Researcher: A lone lysine, one helical turn from a pair of aspartates, marks this site on a Rhodococcus type II toxin of the RelE/ParE family. The binder is an antibody Fv.

Target: MAEITHTPNAAKTLDDLSMYVESLCPLDSEYIESEIKRVVQLIASSPNHPELRRAKFERAGRPFYVEVIKTSSYVDHDVAILWAMSAEEQPVILHYQLQYLR

Starting design: VH: EVKLEESGGGLVQAGGSMKLSCVASGFIFEDYAMNWVRQSPEKGLEWVAEINPKHFLGATHYAESVKGRFSISRDDSRSTVYLQMNNLRAEDTGIYYCTRDFSDFFDDGPYWGQGTSVTVSS VL: DIVLTQSPASLAVSPGQRATISCRPSESVTRYGELFLNWFQQKPGQPPKLLIYAASYLASGVPARFTGSGSGTDFSLNIHPMEEDDIAMYFCQQYHRGRSTFGGGTKLEIK

Co-folded model of the target and the binder:
């Protein structure tokens, strides 16, 4: 099983996110948490898997990817997982946040 | 380069009020949680308050020892975080550091300002 | 809140020798497969500076003579070989759901 690195920012934002998911989506919090684990594990083991979004975003000259986990239809936010490939070709989780619906 | 510069400290009498400011530069301020951490010889390092960015609904958290007396706020347009301290007590005396939590996507460490000194006289 | 018990409170080490500092959280700091424990160095008149994050990863620019280890509720910071530049206070820190706590600190001196 592939191990995946969280930056200190990623670990903190994941911890914060779990609290906010419980607040915003109390009935779905276990589902959302299990989906986060599943997606993170997929990134860790198969960063090129066709299920993963391939669009690249850029910040400060550094590319990253975004995965979105749908929450409840009763809230206006989804969950986003931001990740990238390191120079050693290892996947790294960079950040977790709430994502506004469009 | 990330920089955090605190100001507003000084001497205040117990029961008084004081507002600290911290001006940030070198990063996209609105994307980060900001904190106040204080340090005294008697209690060491003590986290005081956190304010989250907009993508965590601007949520605030407080240490139990300051809850109801201190208020953290931010002005993203000025890259500034504030700490309003009311009903000050002697045990609030210390050096107050503004901190940015863990860096954005590719930075490694949290950043700390130089601190501003607060002395609460009885 | 999670209490972090550091030991010893002070430590004197000869240059070239090994310094070991302990941090024991009151409950596990493992979350989401990650260790939520950091180490900071603070020299007189300066703010704390991150040395180690996630228990064992060196922060940028930190020399390899610093190593962090441990898991669950038992963590250590090792400095080997000890150098005069390492005279400082050392703190462990943990974070959980918007709240952070620090260890009481360890003063490291030259023997």
């Amino acid at each position: 099983m592939a191990e995946i690195t969280h930056t200190p920012n990623a670990a903190k934002t994941l911890d914060d996110l779990s609290m906010y998911v419980e607040s915003l989506c109390p009935l779905d919090s276990e589902y959302i948490e299990s989906e986060i684990k599943r997606v993170v594990q997929l990134i860790a083991s198969s960063p090129n898997h066709p299920e993963l979004r391939r669009a690249k975003f850029e910040r400060a000259g550094r590319p990253f990817y975004v995965e979105v986990i749908k929450t409840s239809s009763y809230v206006d936010h989804d969950v986003a997982i931001l990740w990238a490939m390191s120079a050693e070709e290892q996947p790294v989780i960079l950040h977790y946040q709430l994502q506004y619906l469009r | 380069e990330v920089k955090l510069e605190e100001s507003g400290g000084g001497l205040v009498q117990a029961g008084g009020s004081m507002k600290l400011s911290c001006v940030a530069s070198g990063f996209i301020f609105e994307d980060y949680a900001m904190n106040w951490v204080r340090q005294s010889p008697e209690k060491g390092l003590e986290w005081v308050a956190e304010i989250n960015p907009k993508h965590f609904l601007g949520a605030t958290h407080y240490a139990e020892s300051v809850k109801g007396r201190f208020s953290i706020s931010r002005d993203d347009s000025r890259s500034t975080v504030y700490l309003q301290m009311n009903n000050l007590r002697a045990e609030d005396t210390g050096i107050y550091y503004c901190t940015r939590d863990f860096s954005d996507f590719f930075d490694d460490g949290p950043y700390w300002g130089q601190g501003t000194s607060v002395t609460v006289s009885s | 809140d999670i209490v972090l018990t550091q030991s010893p409170a002070s430590l004197a080490v000869s240059p070239g020798q090994r310094a070991t500092i302990s941090c024991r959280p009151s409950e596990s700091v493992t979350r989401y497969g990650e260790l939520f424990l950091n180490w900071f160095q603070q020299k007189p008149g300066q703010p704390p500076k991150l040395l180690i994050y996630a228990a064992s990863y060196l922060a940028s620019g930190v020399p390899a003579r610093f190593t962090g280890s441990g898991s669950g509720t038992d963590f250590s910071l090792n400095i080997h070989p000890m150098e005069e530049d390492d005279i400082a206070m050392y703190f462990c820190q943990q974070y959980h759901r918007g709240r952070s706590t620090f260890g009481g600190g360890t003063k490291l001196e030259i023997k």

Modeller: That lysine is K12, and the aspartates are D15 and D16. Binder residues carry HC or LC for heavy or light chain, numbered sequentially along each; unprefixed residues are the target's. All structures and binding effects here are computed predictions, not laboratory measurements.

Researcher: Is LC G98D a gain, a loss or a wash?

Modeller: A predicted loss. The glycine only grazes D15 and D16, and the mutant has no reliable pose. An added carboxylate may be repelled by those acids.

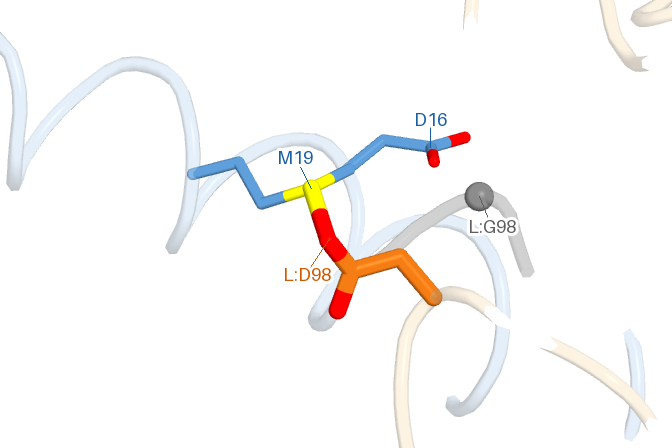
LC G98D near target D16 and M19, with the old side chain gray, the new one orange and target residues blue. In every panel, a dashed line is a polar contact in that particular model; the discussion ignores those that don't recur across predictions.

Researcher: Is LC H96K good or bad for binding?

Modeller: Bad, as modelled. The histidine hydrogen-bonds to D15. Lysine's charge should suit an aspartate, but its placement is uncertain, leaving the loss unexplained.

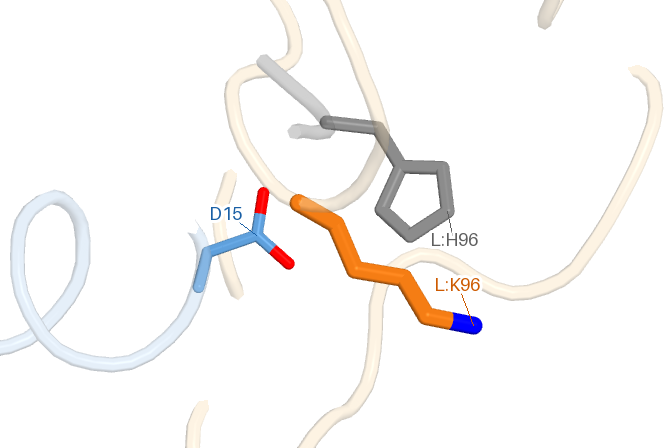
LC H96K, overlaid on the earlier pose, with target D15.

Researcher: Does binding rise with HC N52D and HC F102G?

Modeller: No, it is predicted to fall. The asparagine hydrogen-bonds to Y20, and the phenylalanine rests on P8 and N9. No dependable complex emerges; either the new charge or the missing ring could be responsible.

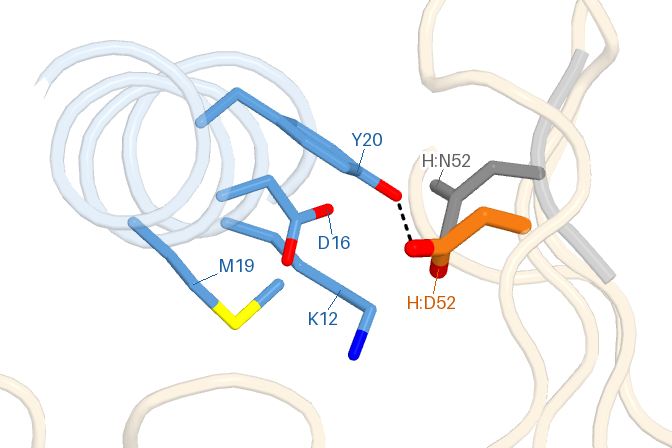
HC N52D with target K12, D16, M19 and Y20.

Researcher: Does a mutant with HC D101V, LC Y32L and LC G98R match, exceed or fall short of the start?

Modeller: Its computed binding falls short, with no clear pose. Valine cannot keep the aspartate's salt bridge to K12. Leucine lacks the hydroxyl of the tyrosine, which meets L14 and hydrogen-bonds to S18, and arginine adds bulk near D15 and D16.

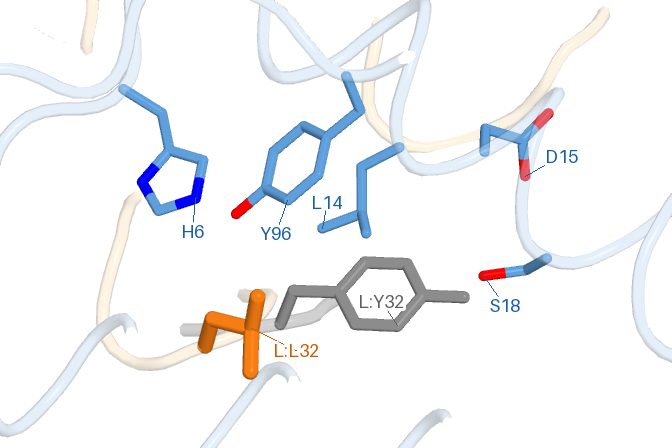
LC Y32L with target H6, L14, D15 and S18.

Researcher: Summarise the effect of HC D31E, HC H55F and LC E34Q.

Modeller: Greatly enhanced predicted binding, making this mutant the reference. HC E31 keeps the salt bridge to R59. HC F55 gives up histidine's hydrogen bond to H95, still lies against H95 and Q97, and gains a backbone-to-backbone hydrogen bond with L98, in a target strand. Where the glutamate engages only H6, LC Q34 bonds to the H6 backbone and contacts T7, P8 and A11, an uncharged patch that may prefer an amide.

Elsewhere, LC Y32 gains A11 and D15, LC F36 gains K12, and HC F106 leaves A84. HC E50 loses its K12 salt bridge but also escapes the like charge of D16. No single change can take the credit.

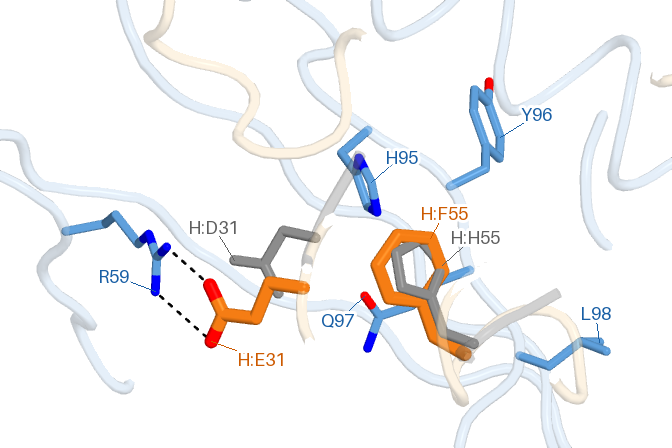
HC H55F and HC D31E with target R59, H95, Q97 and L98.

Researcher: Quick check on HC E31N, HC F56M and HC P110D: gain, loss or wash?

Modeller: A large predicted loss, without a trustworthy pose. Asparagine removes the charge paired with R59. Flexible methionine replaces a ring nestled among T13, D16, L17, Y20, Q97 and L98, spanning helix and strand. The proline has no lasting contact but may shape its loop.

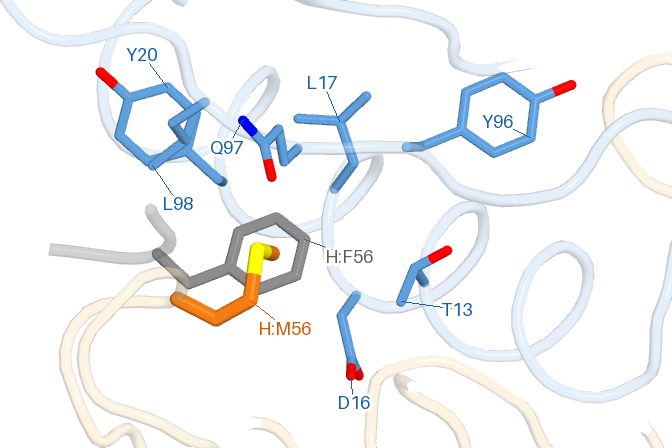
HC F56M with target T13, D16, L17, Y20, Q97 and L98.

Researcher: Good or bad: HC F55T, HC F56T and LC Q34R?

Modeller: Very bad, by prediction, and the binder's position is unresolved. Small threonines probably cannot cover the surface around Q97 as the two rings do, while arginine may fit poorly where glutamine meets H6 and P8.

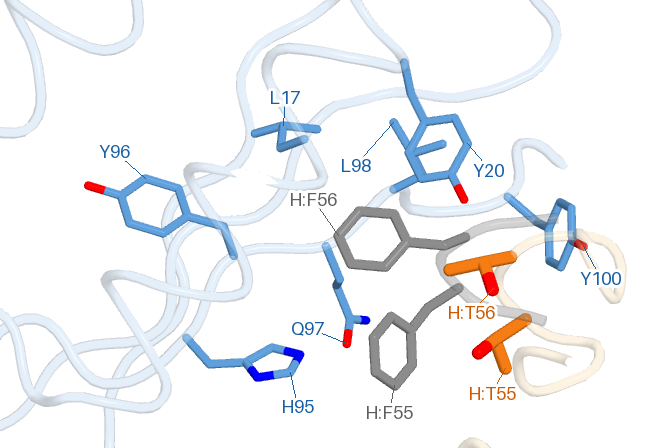
HC F55T and HC F56T, overlaid on the earlier pose, with target L17, H95, Q97 and L98.

Researcher: Does binding rise after HC F56R and LC F36Y?

Modeller: No, modelled binding falls sharply, with no settled pose. Arginine brings charge to a spot bordered by nonpolar L17 and L98. Tyrosine adds a hydroxyl to a ring already against A11, K12 and D15. Either could hurt.

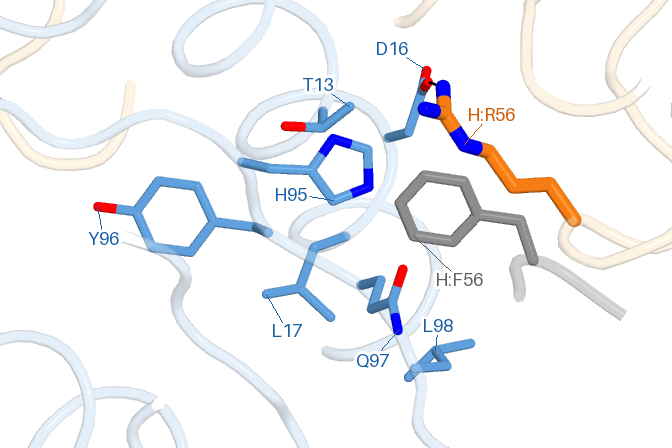
HC F56R with target T13, D16, L17, Q97 and L98.

Researcher: Does HC G109R retain, exceed or fall short of the reference's binding?

Modeller: It is predicted to exceed it, and becomes the reference. Neither residue steadily touches the target, so the effect looks indirect, perhaps through the shape of the third heavy-chain loop. Y20 trades its contacts with HC N52, HC F56 and HC A59 for HC L57, and LC Y57 reaches P8.

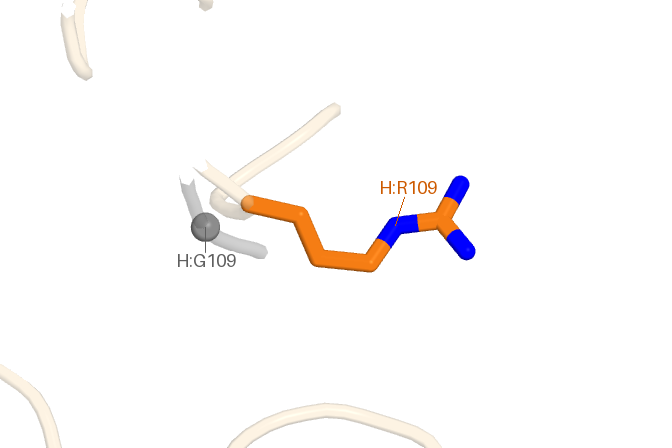
HC G109R, with no target residue near enough to draw.

Researcher: What is the consequence of HC F56L, HC F106N and LC Y53N?

Modeller: Greatly reduced predicted binding, with no convincing pose. Three rings go at once: HC F56 between helix and strand, HC F106 against R59 and R62, and LC Y53 on P8. Their smaller replacements probably cover less surface, though the blame cannot be divided.

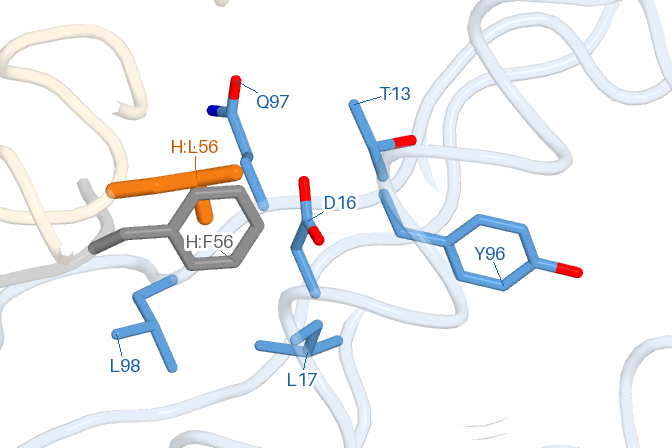
HC F56L with target T13, D16, L17, Q97 and L98.

Researcher: HC A33D: gain, loss or wash?

Modeller: A large computed loss. Alanine makes no persistent contact, whereas aspartate sits near D16, suggesting repulsion. HC E50 also returns toward D16, regaining its K12 bridge. LC H96 loses its bond to D15, LC Y95 its packing against D16, and LC Y57 its contact with P8.

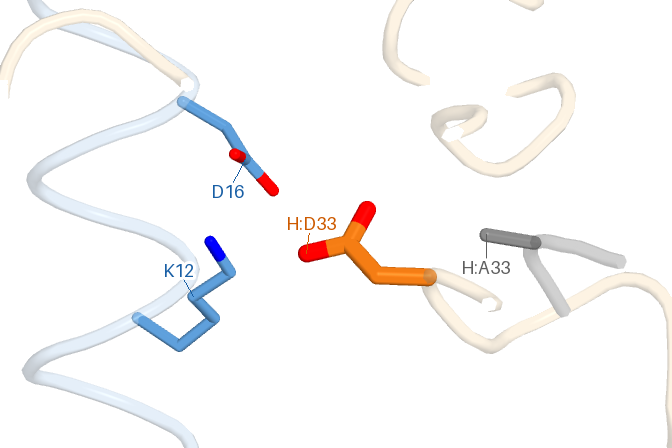
HC A33D with target K12 and D16.

Researcher: Is LC H96L good or bad?

Modeller: Very bad for modelled binding. Histidine hydrogen-bonds to D15; leucine merely brushes it. LC Y32 also slips off A11 and D15, LC Q34 leaves T7, and HC E50 again nears K12 and D16. Since lysine also loses here, a compact polar ring may fit best.

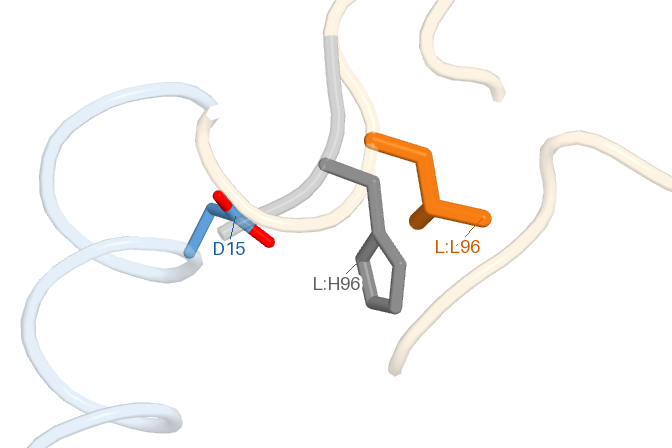
LC H96L with target D15, the old binder overlaid on the new pose.

Researcher: Does binding rise with HC F106L and LC L35N?

Modeller: Yes, it is predicted to rise, and this mutant becomes the reference. HC L106 keeps the ring's contact with R59 but not R62, and neither residue at LC 35 steadily meets the target. HC L57 gains Y100, while LC Y95 lets go of D16 and LC H96 loses its D15 hydrogen bond, so that bond appears dispensable. These contacts do not readily explain the gain.

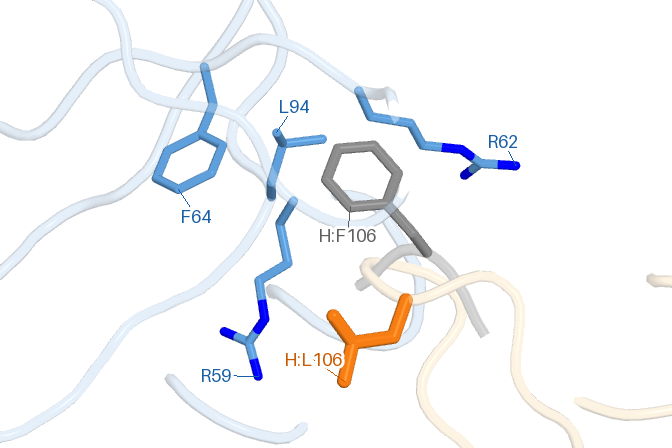
HC F106L with target R59, R62, F64 and L94.

Researcher: On this reference, does HC A33D retain, exceed or fall short of its binding?

Modeller: It falls far short in the prediction. The alanine still has no stable contact, and now the mutant cannot be placed reliably. Repulsion from D16 remains plausible.

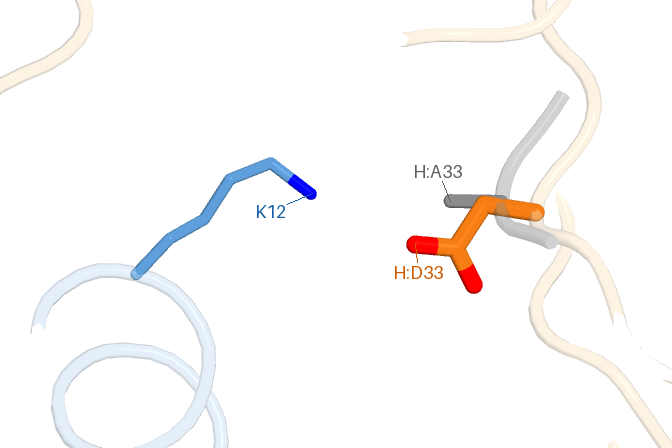
HC A33D, overlaid on the earlier pose, with target K12.

Researcher: Summarise HC A33D combined with HC S103N.

Modeller: Much weaker computed binding, again with an uncertain pose. The serine only skims N9, and the larger asparagine does not rescue an aspartate that is harmful alone.

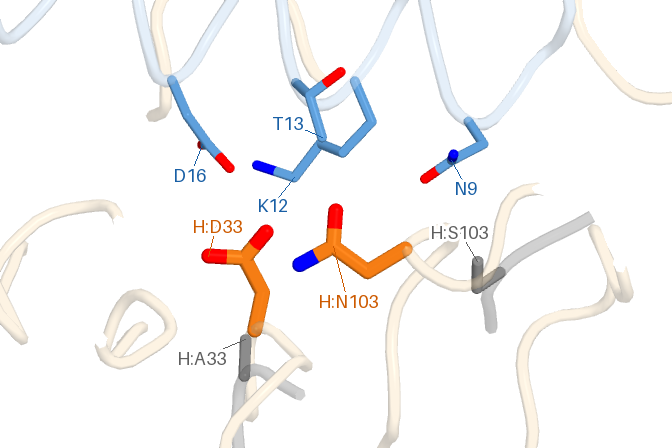
HC S103N and HC A33D with target N9, K12, T13 and D16.

Researcher: Gain, loss or wash for HC E31F with LC H96K?

Modeller: A large predicted loss, with no well-defined complex. Phenylalanine cannot form glutamate's salt bridge to R59. The histidine now only grazes D15, but lysine there is already unfavorable in the starting design, so both changes may contribute.

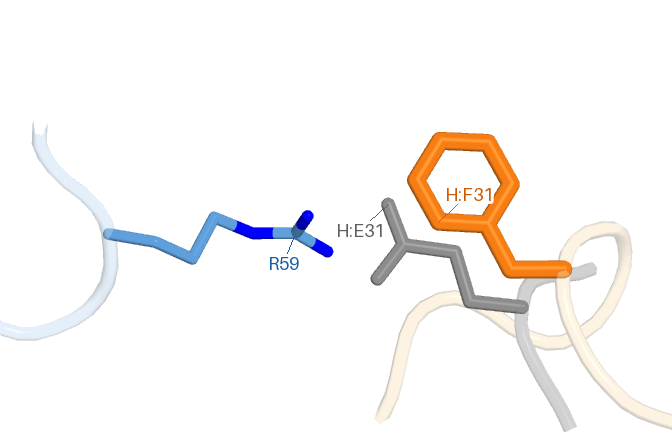
HC E31F, overlaid on the earlier pose, with target R59.

Researcher: Good or bad: HC F102T, HC D104T and LC H96L?

Modeller: Very bad, as modelled, and the binder sits differently. HC F102 lies against K12, whereas its replacement scarcely reaches P8. HC D104 contacts P8 and hydrogen-bonds with N9 and R62; threonine instead meets V92 and L94. LC L96 just skims A11 and D15. That leucine hurts alone, so the threonines' share is unclear.

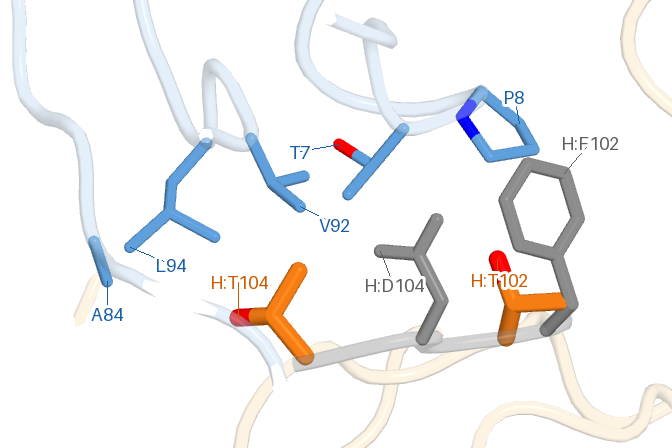
HC D104T and HC F102T with target P8, V92 and L94, the old binder overlaid on the new pose.

Researcher: Which design comes out best overall?

Modeller: The one carrying HC D31E, HC H55F, HC F106L, HC G109R, LC E34Q and LC L35N. It is predicted to bind far better than the start, with a confidently modelled interface.

Final design: VH: EVKLEESGGGLVQAGGSMKLSCVASGFIFEEYAMNWVRQSPEKGLEWVAEINPKFFLGATHYAESVKGRFSISRDDSRSTVYLQMNNLRAEDTGIYYCTRDFSDFLDDRPYWGQGTSVTVSS VL: DIVLTQSPASLAVSPGQRATISCRPSESVTRYGQNFLNWFQQKPGQPPKLLIYAASYLASGVPARFTGSGSGTDFSLNIHPMEEDDIAMYFCQQYHRGRSTFGGGTKLEIK

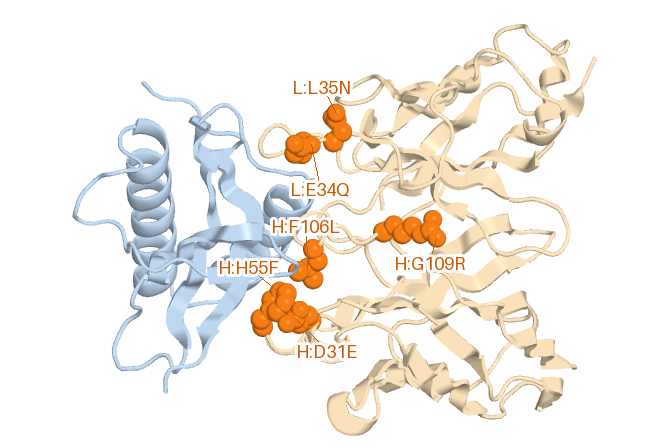
The whole final complex, with the target pale blue, the binder pale orange and side chains differing from the start as orange spheres.

Researcher: What does this target want from a binder?

Modeller: The predictions favor large nonpolar side chains across the strands and neighboring helix: HC F55 on H95 and Q97, HC F56 between L17 and L98, HC L57 on Y20 and Y100, and HC F105 against F64, L82 and L94. Every mutant replacing HC F56 fares far worse, though each carries other changes too.

They also favor paired charges: HC D101 with K12, HC E31 with R59, LC R31 with D15 and LC R97 with E22. Aromatic LC Y32, LC F36, LC Y53, LC Y95 and HC F102 line the helix, with neutral LC Q34 at its start.

They disfavor an acid near D16 at HC 33 or LC 98, and lysine or leucine in place of LC H96. Positions outside the interface deserve attention too, since HC G109R improves predicted binding without any steady contact of its own.